# Changing a nanobody against a Bacillus zinc ribbon protein

The target is a zinc ribbon domain-containing protein from Bacillus.

Target sequence: MKTCAYCGSELASNYCSYCEMNLKPDDILENGQRKKHTLSYEPDPADIYKSTPELLKSKTIELIFLLKYARKYRSDVYNGRVNIYRAKQAGQSNEQLEQFQQDSYKEYEKATRKVWVIENIIADRIGYIPEEINDKFLFAYLNKIEKKQGKLMMMKSRS

Starting nanobody, numbered sequentially rather than by an antibody scheme: EVQLVESGGGLVQTGDSLRLSCAASGSLDGVFAMAWFRQAPGKQRELVARVFDLGSTSYADFAKVRFTISRDTAKQTVYLQMSSLRPEDTAVYYCAVLTSYATYWGQGTQVTVSS

The predicted pose of the binder on its target:
């Protein structure tokens, strides 16, 4: 029995009369099931490269992982430039060191803007920007998602 | 626990082009950039070019015109396209993976440019 992912109404087509909308294939489920928001795989850290339109398509839990990754990347770029210049740059001139620092700061700016993009998408969805995304925060979020597998959207029979 | 495999080095003549490749594997957590360094006999290792994960690049002055760094992030592979090679470009070229904790190095590939 095909049902609307939003209201649980039985469907004869891709149009839900209760919601007054045409449903995408992903929004047509069965037997009052709810759309799953559980995470099958931790996102690839490289997904922080995605454009804003692509990031808008990501699940909120995926964006929370990507925010953690993007914040770490921003920090790594900032901190890593010092390691390169101090440990390995024998023979480099002072002008070259300034250029390398300037180029690293350009990447830091790009990373910072990516962090802001992800933060603002999350805030649009959940009403705030998480300040610390540690393992405790992620574990709690994942547990809530698993527990919210949800009751089936089934109307009790009239007896 | 990062492994780097360089290829593409060799003996070439002045004016030739050469493309170096480096494939990274293993645990790549915390990588923010890949780079090429070189070390000529009797000289210290020097940065040639660097590419960040979000695409910014930087080059040493000697490399700005003649060399191009690029990256295939899906394959975790970095390339160095070298053109108009000169005898002073003769060196061992090292691939590097840059993290906030450490720099991981390949074994190096020899590039020799004859006059």
């Amino acid at each position: 029995m095909k049902t609307c992912a939003y209201c649980g109404s039985e469907l004869a087509s891709n149009y839900c009369s209760y919601c007054e909308m045409n449903l995408k294939p992903d929004d047509i489920l069965e037997n009052g099931q709810r759309k799953k928001h559980t995470l099958s795989y931790e996102p690839d850290p490289a997904d922080i490269y995605k454009s804003t339109p692509e990031l808008l398509k990501s699940k909120t839990i995926e964006l929370i992982f990507l925010l953690k990754y993007a914040r770490k990347y921003r920090s790594d770029v900032y901190n890593g430039r010092v390691n390169i210049y101090r440990a390995k740059q024998a023979g480099q001139s002072n002008e070259q060191l300034e250029q390398f620092q300037q180029d690293s700061y350009k990447e830091y700016e790009k990373a910072t803007r990516k962090v802001w993009v992800i933060e603002n998408i999350i805030a649009d969805r959940i009403g705030y920007i998480p300040e610390e995304i540690n393992d405790k925060f992620l574990f709690a979020y994942l547990n809530k998602i698993e527990k919210k597998q949800g009751k089936l959207m089934m109307m009790k029979s009239r007896s | 626990e990062v492994q780097l495999v360089e290829s593409g080095g060799g003996l070439v003549q002045t004016g030739d082009s050469l493309r170096l490749s480096c494939a990274a594997s293993g645990s790549l957590d915390g990588v923010f950039a890949m780079a090429w360094f070189r070390q000529a006999p009797g000289k210290q290792r020097e940065l040639v070019a660097r590419v960040f994960d979000l695409g910014s690049t930087s080059y040493a002055d000697f490399a700005k015109v003649r060399f191009t760094i690029s990256r295939d992030t899906a394959k975790q592979t970095v390339y160095l396209q070298m053109s108009s090679l000169r005898p002073e470009d003769t060196a061992v070229y090292y691939c590097a993976v840059l993290t906030s904790y450490a720099t991981y190095w390949g074994q190096g590939t020899q590039v020799t440019v004859s006059s």

Every structure and binding effect here is computed rather than measured.

## What comes of G to F at position 30, R to G at 50, F to R at 52 and S to R at 100?

Predicted binding is weaker than for the starting design, which remains the current lead. In that design, binder F52 rests against target S104 and E107, and binder S100 hydrogen-bonds to target D76. Arginines might seem suited to these acidic neighbours, but the mutant has no reliable pose to show which change hurts.

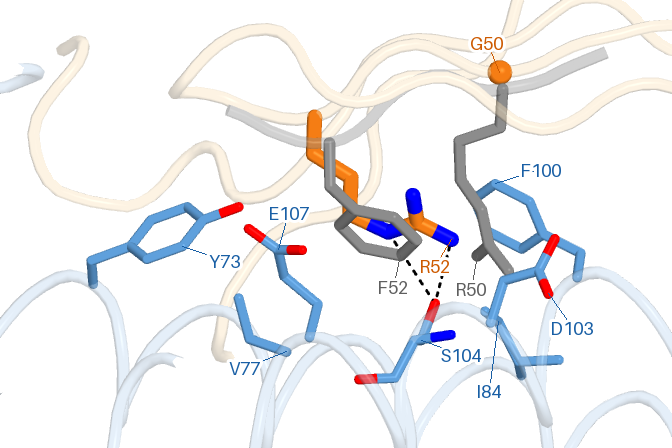
F to R at position 52 and R to G at 50 near target D103, S104 and E107, with old side chains gray, new ones orange and target residues blue. Dashes in these pictures mark polar contacts in a single prediction; only those that persist from model to model count as bonds in the text.

## How about F to V at position 32, F to V at 52, D to E at 53 and S to F at 56?

Computed binding goes down sharply. In the current lead, F32 lies across target Y73, D76, V77 and G80, while binder S56 hydrogen-bonds to target E107 and K110. Valines offer less surface and phenylalanine has no hydroxyl, so both patches may suffer, though the mutant cannot be placed with confidence.

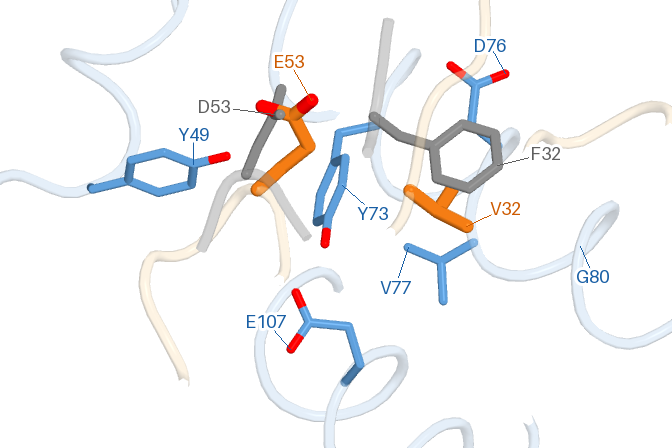
F to V at position 32 and D to E at 53, beside target Y49, Y73 and V77.

## What follows F to Y at position 52, G to A at 55, S to L at 56 and S to N at 100?

The result is a large predicted loss, with no dependable pose. Leucine cannot reproduce the side-chain hydrogen bonds of binder S56, which is one possible cause among the four changes.

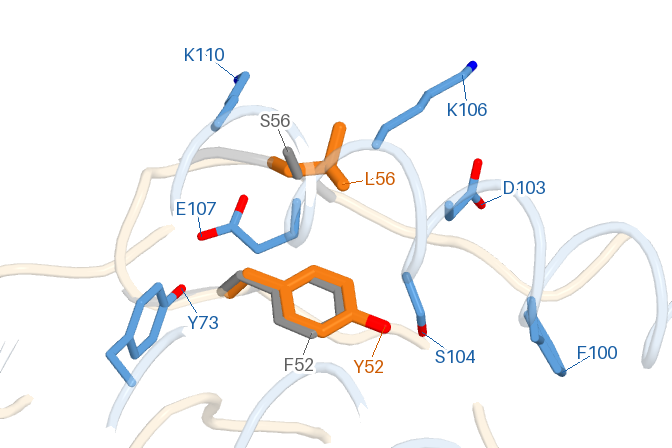
F to Y at position 52 and S to L at 56, overlaid on the lead's pose near target E107 and K110.

## What do F to D at position 52 and S to P at 58 do?

This mutant is far inferior by the score, and its placement is uncertain. Aspartate would put a negative charge where the binder's ring meets target E107, while proline constrains the backbone beside target D103. Either could be responsible.

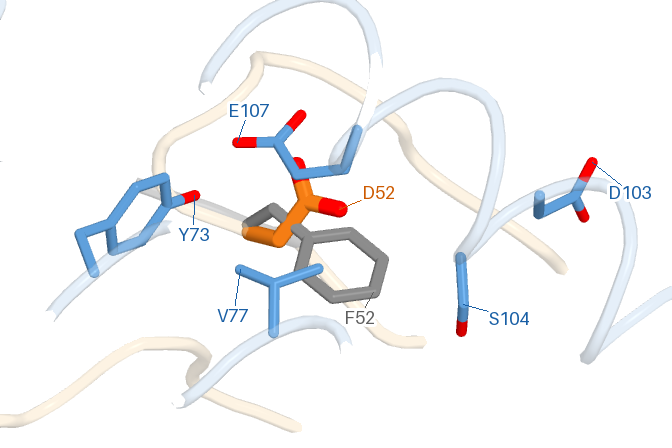
F to D at position 52, laid onto the lead's pose by target D103, S104 and E107.

## How do F to W at position 32, L to K at 54, S to T at 100 and Y to E at 101 fare?

Predicted binding is much weaker. Binder L54 normally nestles among target Y49, Y73, K110 and A111. Lysine there could be repelled by target K110, and tryptophan at binder position 32 could be too bulky, but no trustworthy pose is available to check either idea.

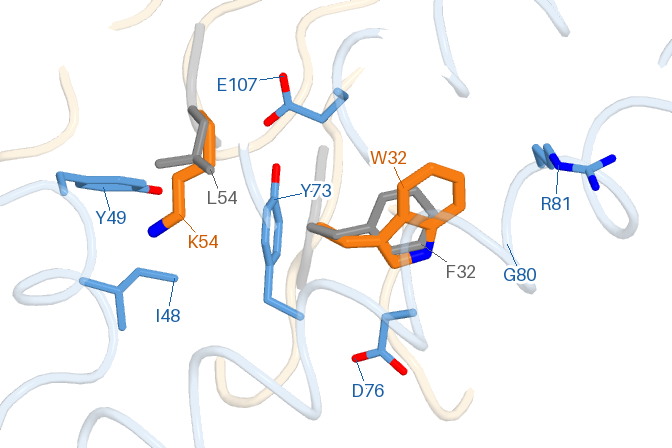
L to K at position 54 and F to W at 32, superimposed on the lead's pose near target Y49, Y73 and D76.

## What happens with F to L at position 52 and S to W at 56?

Computed binding falls steeply, and no clear pose emerges. Both original binder residues touch target E107. Removing one's flat ring while replacing the other's small hydroxyl with a bulky indole plausibly spoils that fit.

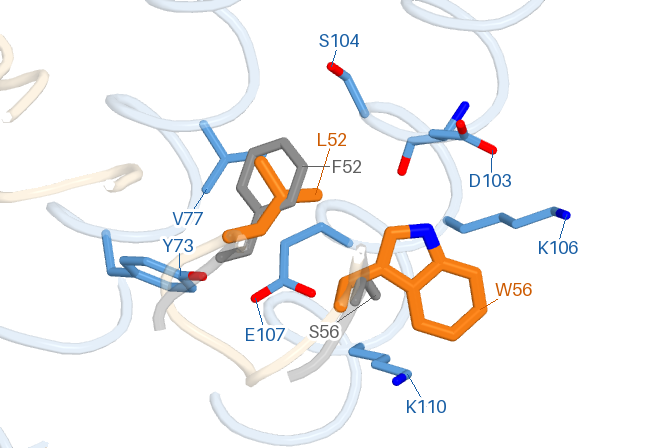
S to W at position 56 and F to L at 52, placed on the lead's pose by target S104, E107 and K110.

## And F to L at position 32 with G to Y at 55?

The pair brings a large predicted loss. Binder G55 only grazes target E107 and K110, but glycine can allow loop shapes that other residues resist. Without a reliable pose, that possibility cannot be separated from losing the binder's F32 ring.

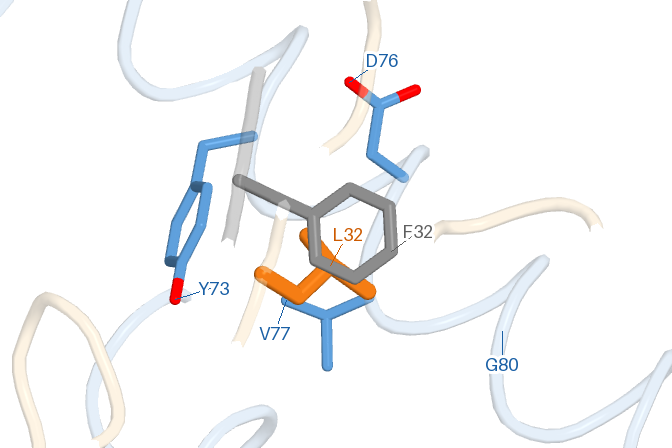
F to L at position 32, facing target Y73, D76, V77 and G80.

## Where do F to L at position 32, F to Y at 52, D to H at 53 and Y to R at 59 leave things?

Predicted binding is about the same, so the starting design stays the current lead. Binder L32 still touches target D76 and V77, and binder Y52 lies against target D103 and E107. Binder H53 gives up target Y49 but reaches I48 and hydrogen-bonds to the backbone of A46, while binder R59 makes no lasting contact.

Elsewhere, binder S56 loses its hydrogen bond to target K110. The contacts gained and lost may roughly cancel.

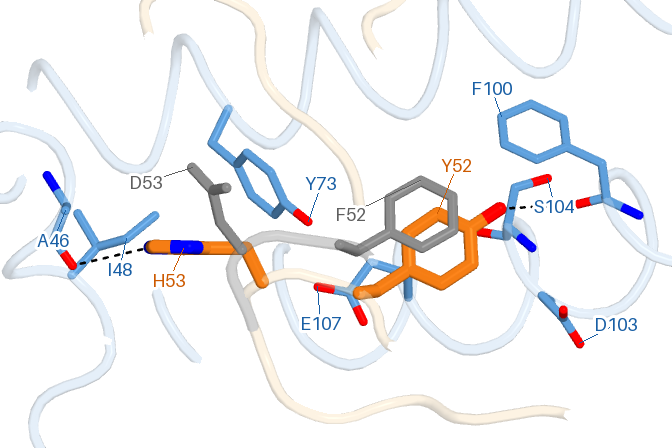
F to Y at position 52 and D to H at 53, with target A46, I48, D103 and E107.

## What is the effect of F to Y at position 32 and S to Y at 56?

The mutant is far inferior by the score and lacks a convincing pose. One change adds a polar hydroxyl near target V77, and the other puts a large ring beside target E107. Burying that hydroxyl or crowding the glutamate might explain the loss.

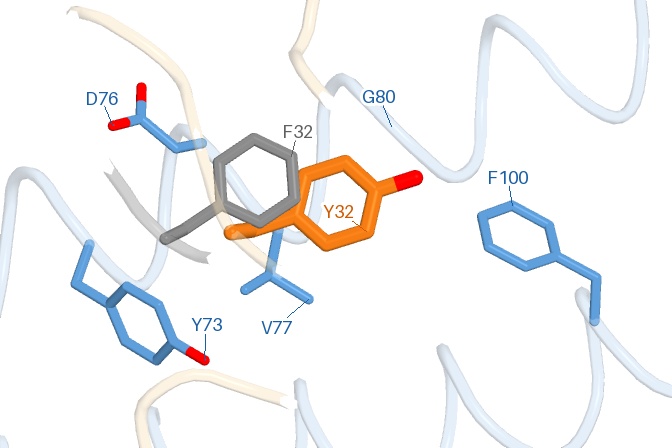
F to Y at position 32 among target Y73, V77, G80 and F100.

## What does S to R at position 56 do alone?

Computed binding goes up, and this mutant becomes the current lead. Where serine hydrogen-bonds to target E107 and K110, arginine forms salt bridges with target D103 and E107 and a hydrogen bond to the D103 backbone. Pairing with these acids apparently outweighs the nearby positive charge of target K106.

The pose also shifts: binder L54 gains target P45 and A46, while binder D53 loses target Y49.

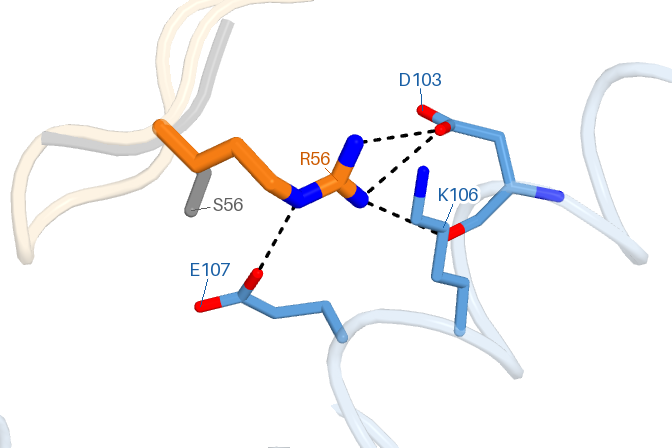
S to R at position 56 near target D103, K106 and E107, with the old binder laid onto the new pose.

## What about D to L at position 53, R to T at 56, S to A at 100 and T to S at 103?

Predicted binding is stronger, and all four changes enter the current lead. The pose moves again. Whereas binder D53 only brushes target Y73, leucine packs against Y49 and Y73, a sensible match for aromatic neighbours, and its backbone hydrogen-bonds to target Y73 and E107.

Binder T56 trades the salt bridges for hydrogen bonds to target E107 and K110, much like the original serine. Binder A100 keeps the contacts with target D76 and N83, and binder S103 hardly engages. Leucine is an appealing explanation, but no mutant isolates it.

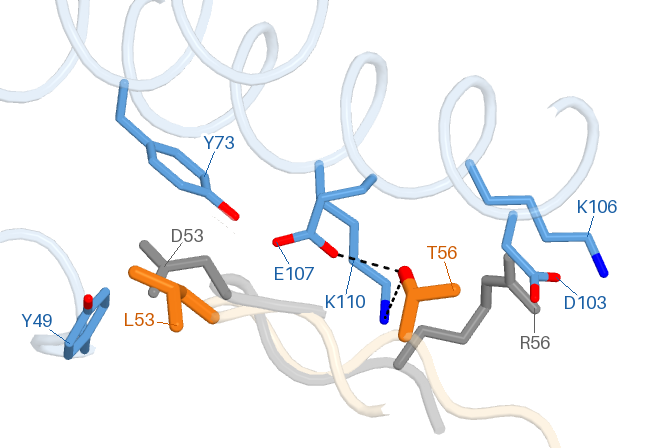
R to T at position 56 and D to L at 53 near target Y49, Y73 and E107, with the old binder overlaid on the new pose.

## How do V to A at position 31, F to L at 52, L to G at 54 and T to M at 99 play out?

They produce a large predicted loss and no settled pose. Binder V31 and T99 are peripheral, but F52 and L54 are closely packed. Glycine removes the whole side chain held among target Y49, Y73, K110 and A111, making it a likely contributor.

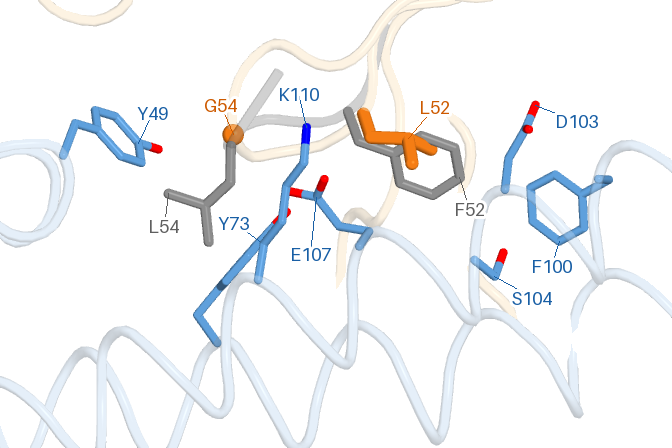
L to G at position 54 and F to L at 52, set on the lead's pose near target Y49, Y73 and E107.

## What does F to Y at position 52 do by itself?

Computed binding is essentially unchanged, and the current lead keeps phenylalanine. Tyrosine preserves the packing against target D103, S104 and E107 and adds hydrogen bonds to S104, but loses target F100. The new bonds may only repay that loss and the cost of taking a hydroxyl out of water.

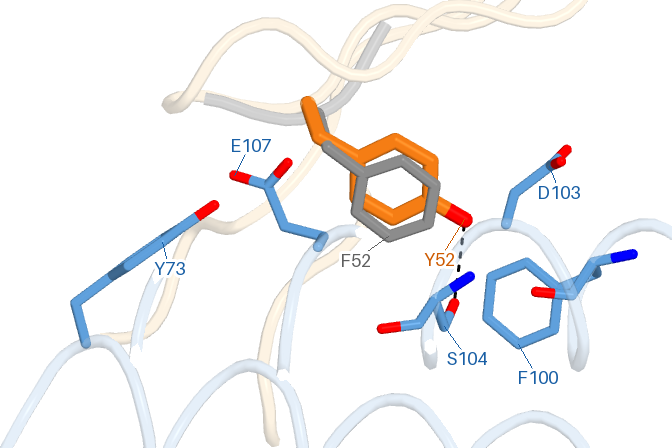
F to Y at position 52 beside target F100, D103, S104 and E107.

## What results from L to Y at position 53 and L to H at 54?

Predicted binding is far weaker. Binder Y53 scarcely reaches target Y73, and binder H54 sits against target P45, I48 and Y73, without leucine's contacts to K110 and A111. Both positions lose their backbone hydrogen bonds to target E107, suggesting that these rings unseat the loop.

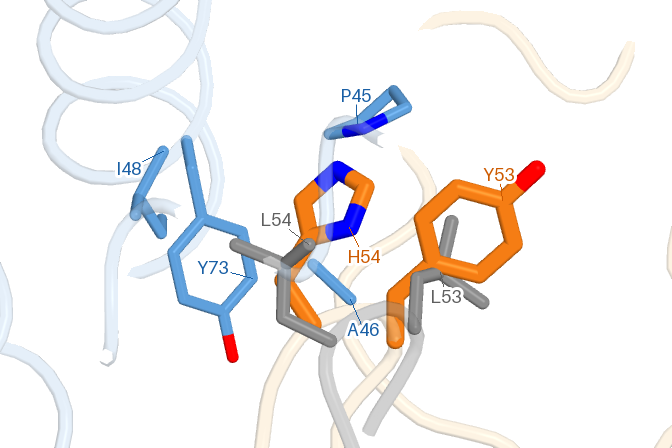
L to H at position 54 and L to Y at 53 near target P45, I48 and Y73, with the old binder fitted onto the new pose.

## What of D to I at position 29, L to F at 53, S to I at 58 and S to K at 103?

By the score, this mutant is far inferior. Isoleucines can preserve neither the salt bridge from binder D29 to target K72 nor the hydrogen bond from binder S58 to target D103. With the pose unresolved, the other two changes remain suspects as well.

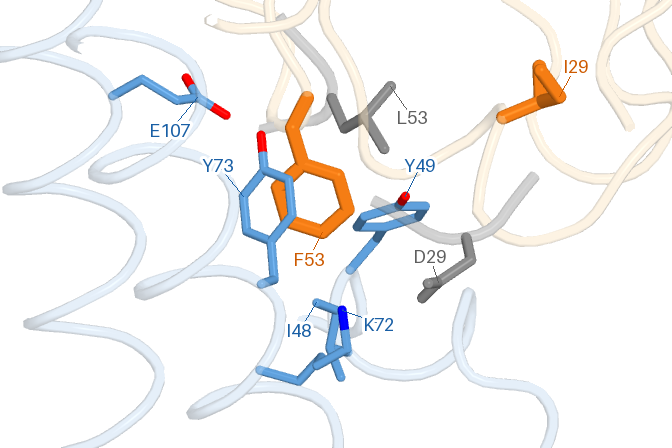
L to F at position 53 and D to I at 29, overlaid on the lead's pose near target Y49, K72 and Y73.

## How does F to Y at position 52 combine with L to Y at 98?

The pair gives a predicted gain and becomes the current lead. Binder Y52 again hydrogen-bonds to target S104. At binder position 98, leucine touches only target I84, whereas tyrosine spans I84 and F100. Binder L53 also exchanges target Y49 for A46 and I48.

Since the change at 52 is neutral alone, the gain probably comes from the larger ring at 98, by itself or in concert with Y52.

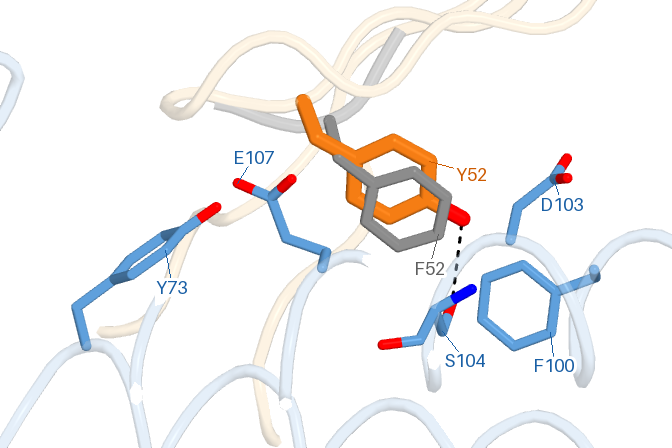
F to Y at position 52, shown with target F100, D103, S104 and E107.

## What happens with R to H at position 50?

Computed binding drops a long way, so the current lead keeps arginine. Both side chains touch target F100, but the salt bridge to target D103 becomes an ordinary hydrogen bond. Histidine is shorter and mostly uncharged, which probably suits that acid less well. Binder F32 also loses target F100, and binder Y52 loses a hydrogen bond to target S104.

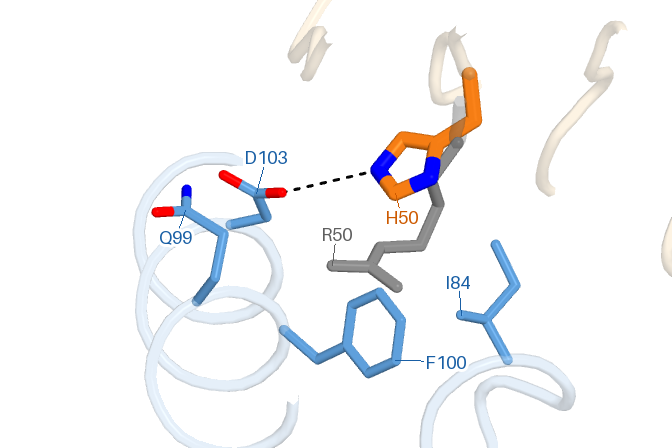
R to H at position 50 next to target I84, Q99, F100 and D103.

## What does this target want from a binder?

The best design overall is the mutant that introduces Y52 and Y98 together, with far stronger predicted binding than the start. It also carries L53, T56, A100 and S103.

Final sequence: EVQLVESGGGLVQTGDSLRLSCAASGSLDGVFAMAWFRQAPGKQRELVARVYLLGTTSYADFAKVRFTISRDTAKQTVYLQMSSLRPEDTAVYYCAVYTAYASYWGQGTQVTVSS

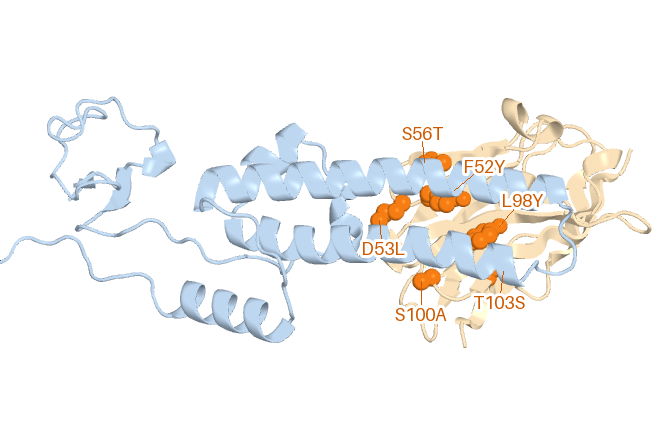
The whole final complex, with the target pale blue, the binder pale orange and side chains that differ from the start as orange spheres.

The predictions favor hydrophobic coverage of this largely helical site. Binder F32 spans target Y73, V77, G80, I84 and F100, and binder Y98 adds a ring against the last two. Leucines at binder positions 53 and 54 cover the patch around target I48 and Y73, while their backbones hydrogen-bond to target E107. At binder position 52, phenylalanine and tyrosine fare about equally.

They also favor polar partners for the target's charges, most clearly binder R50 opposite target D103. Binder S58 hydrogen-bonds to the same acid, and binder D29 pairs with target K72. Binder position 56 can meet target E107 with a small hydroxyl or with arginine, and position 100 suits a small residue beside target D76.

The predictions argue against histidine at binder position 50. More tentatively, because these changes come only in combinations, they disfavor bulky hydrophobic residues at 56, non-aromatic residues at 52, phenylalanine or tyrosine at 53, and replacing L54 or G55.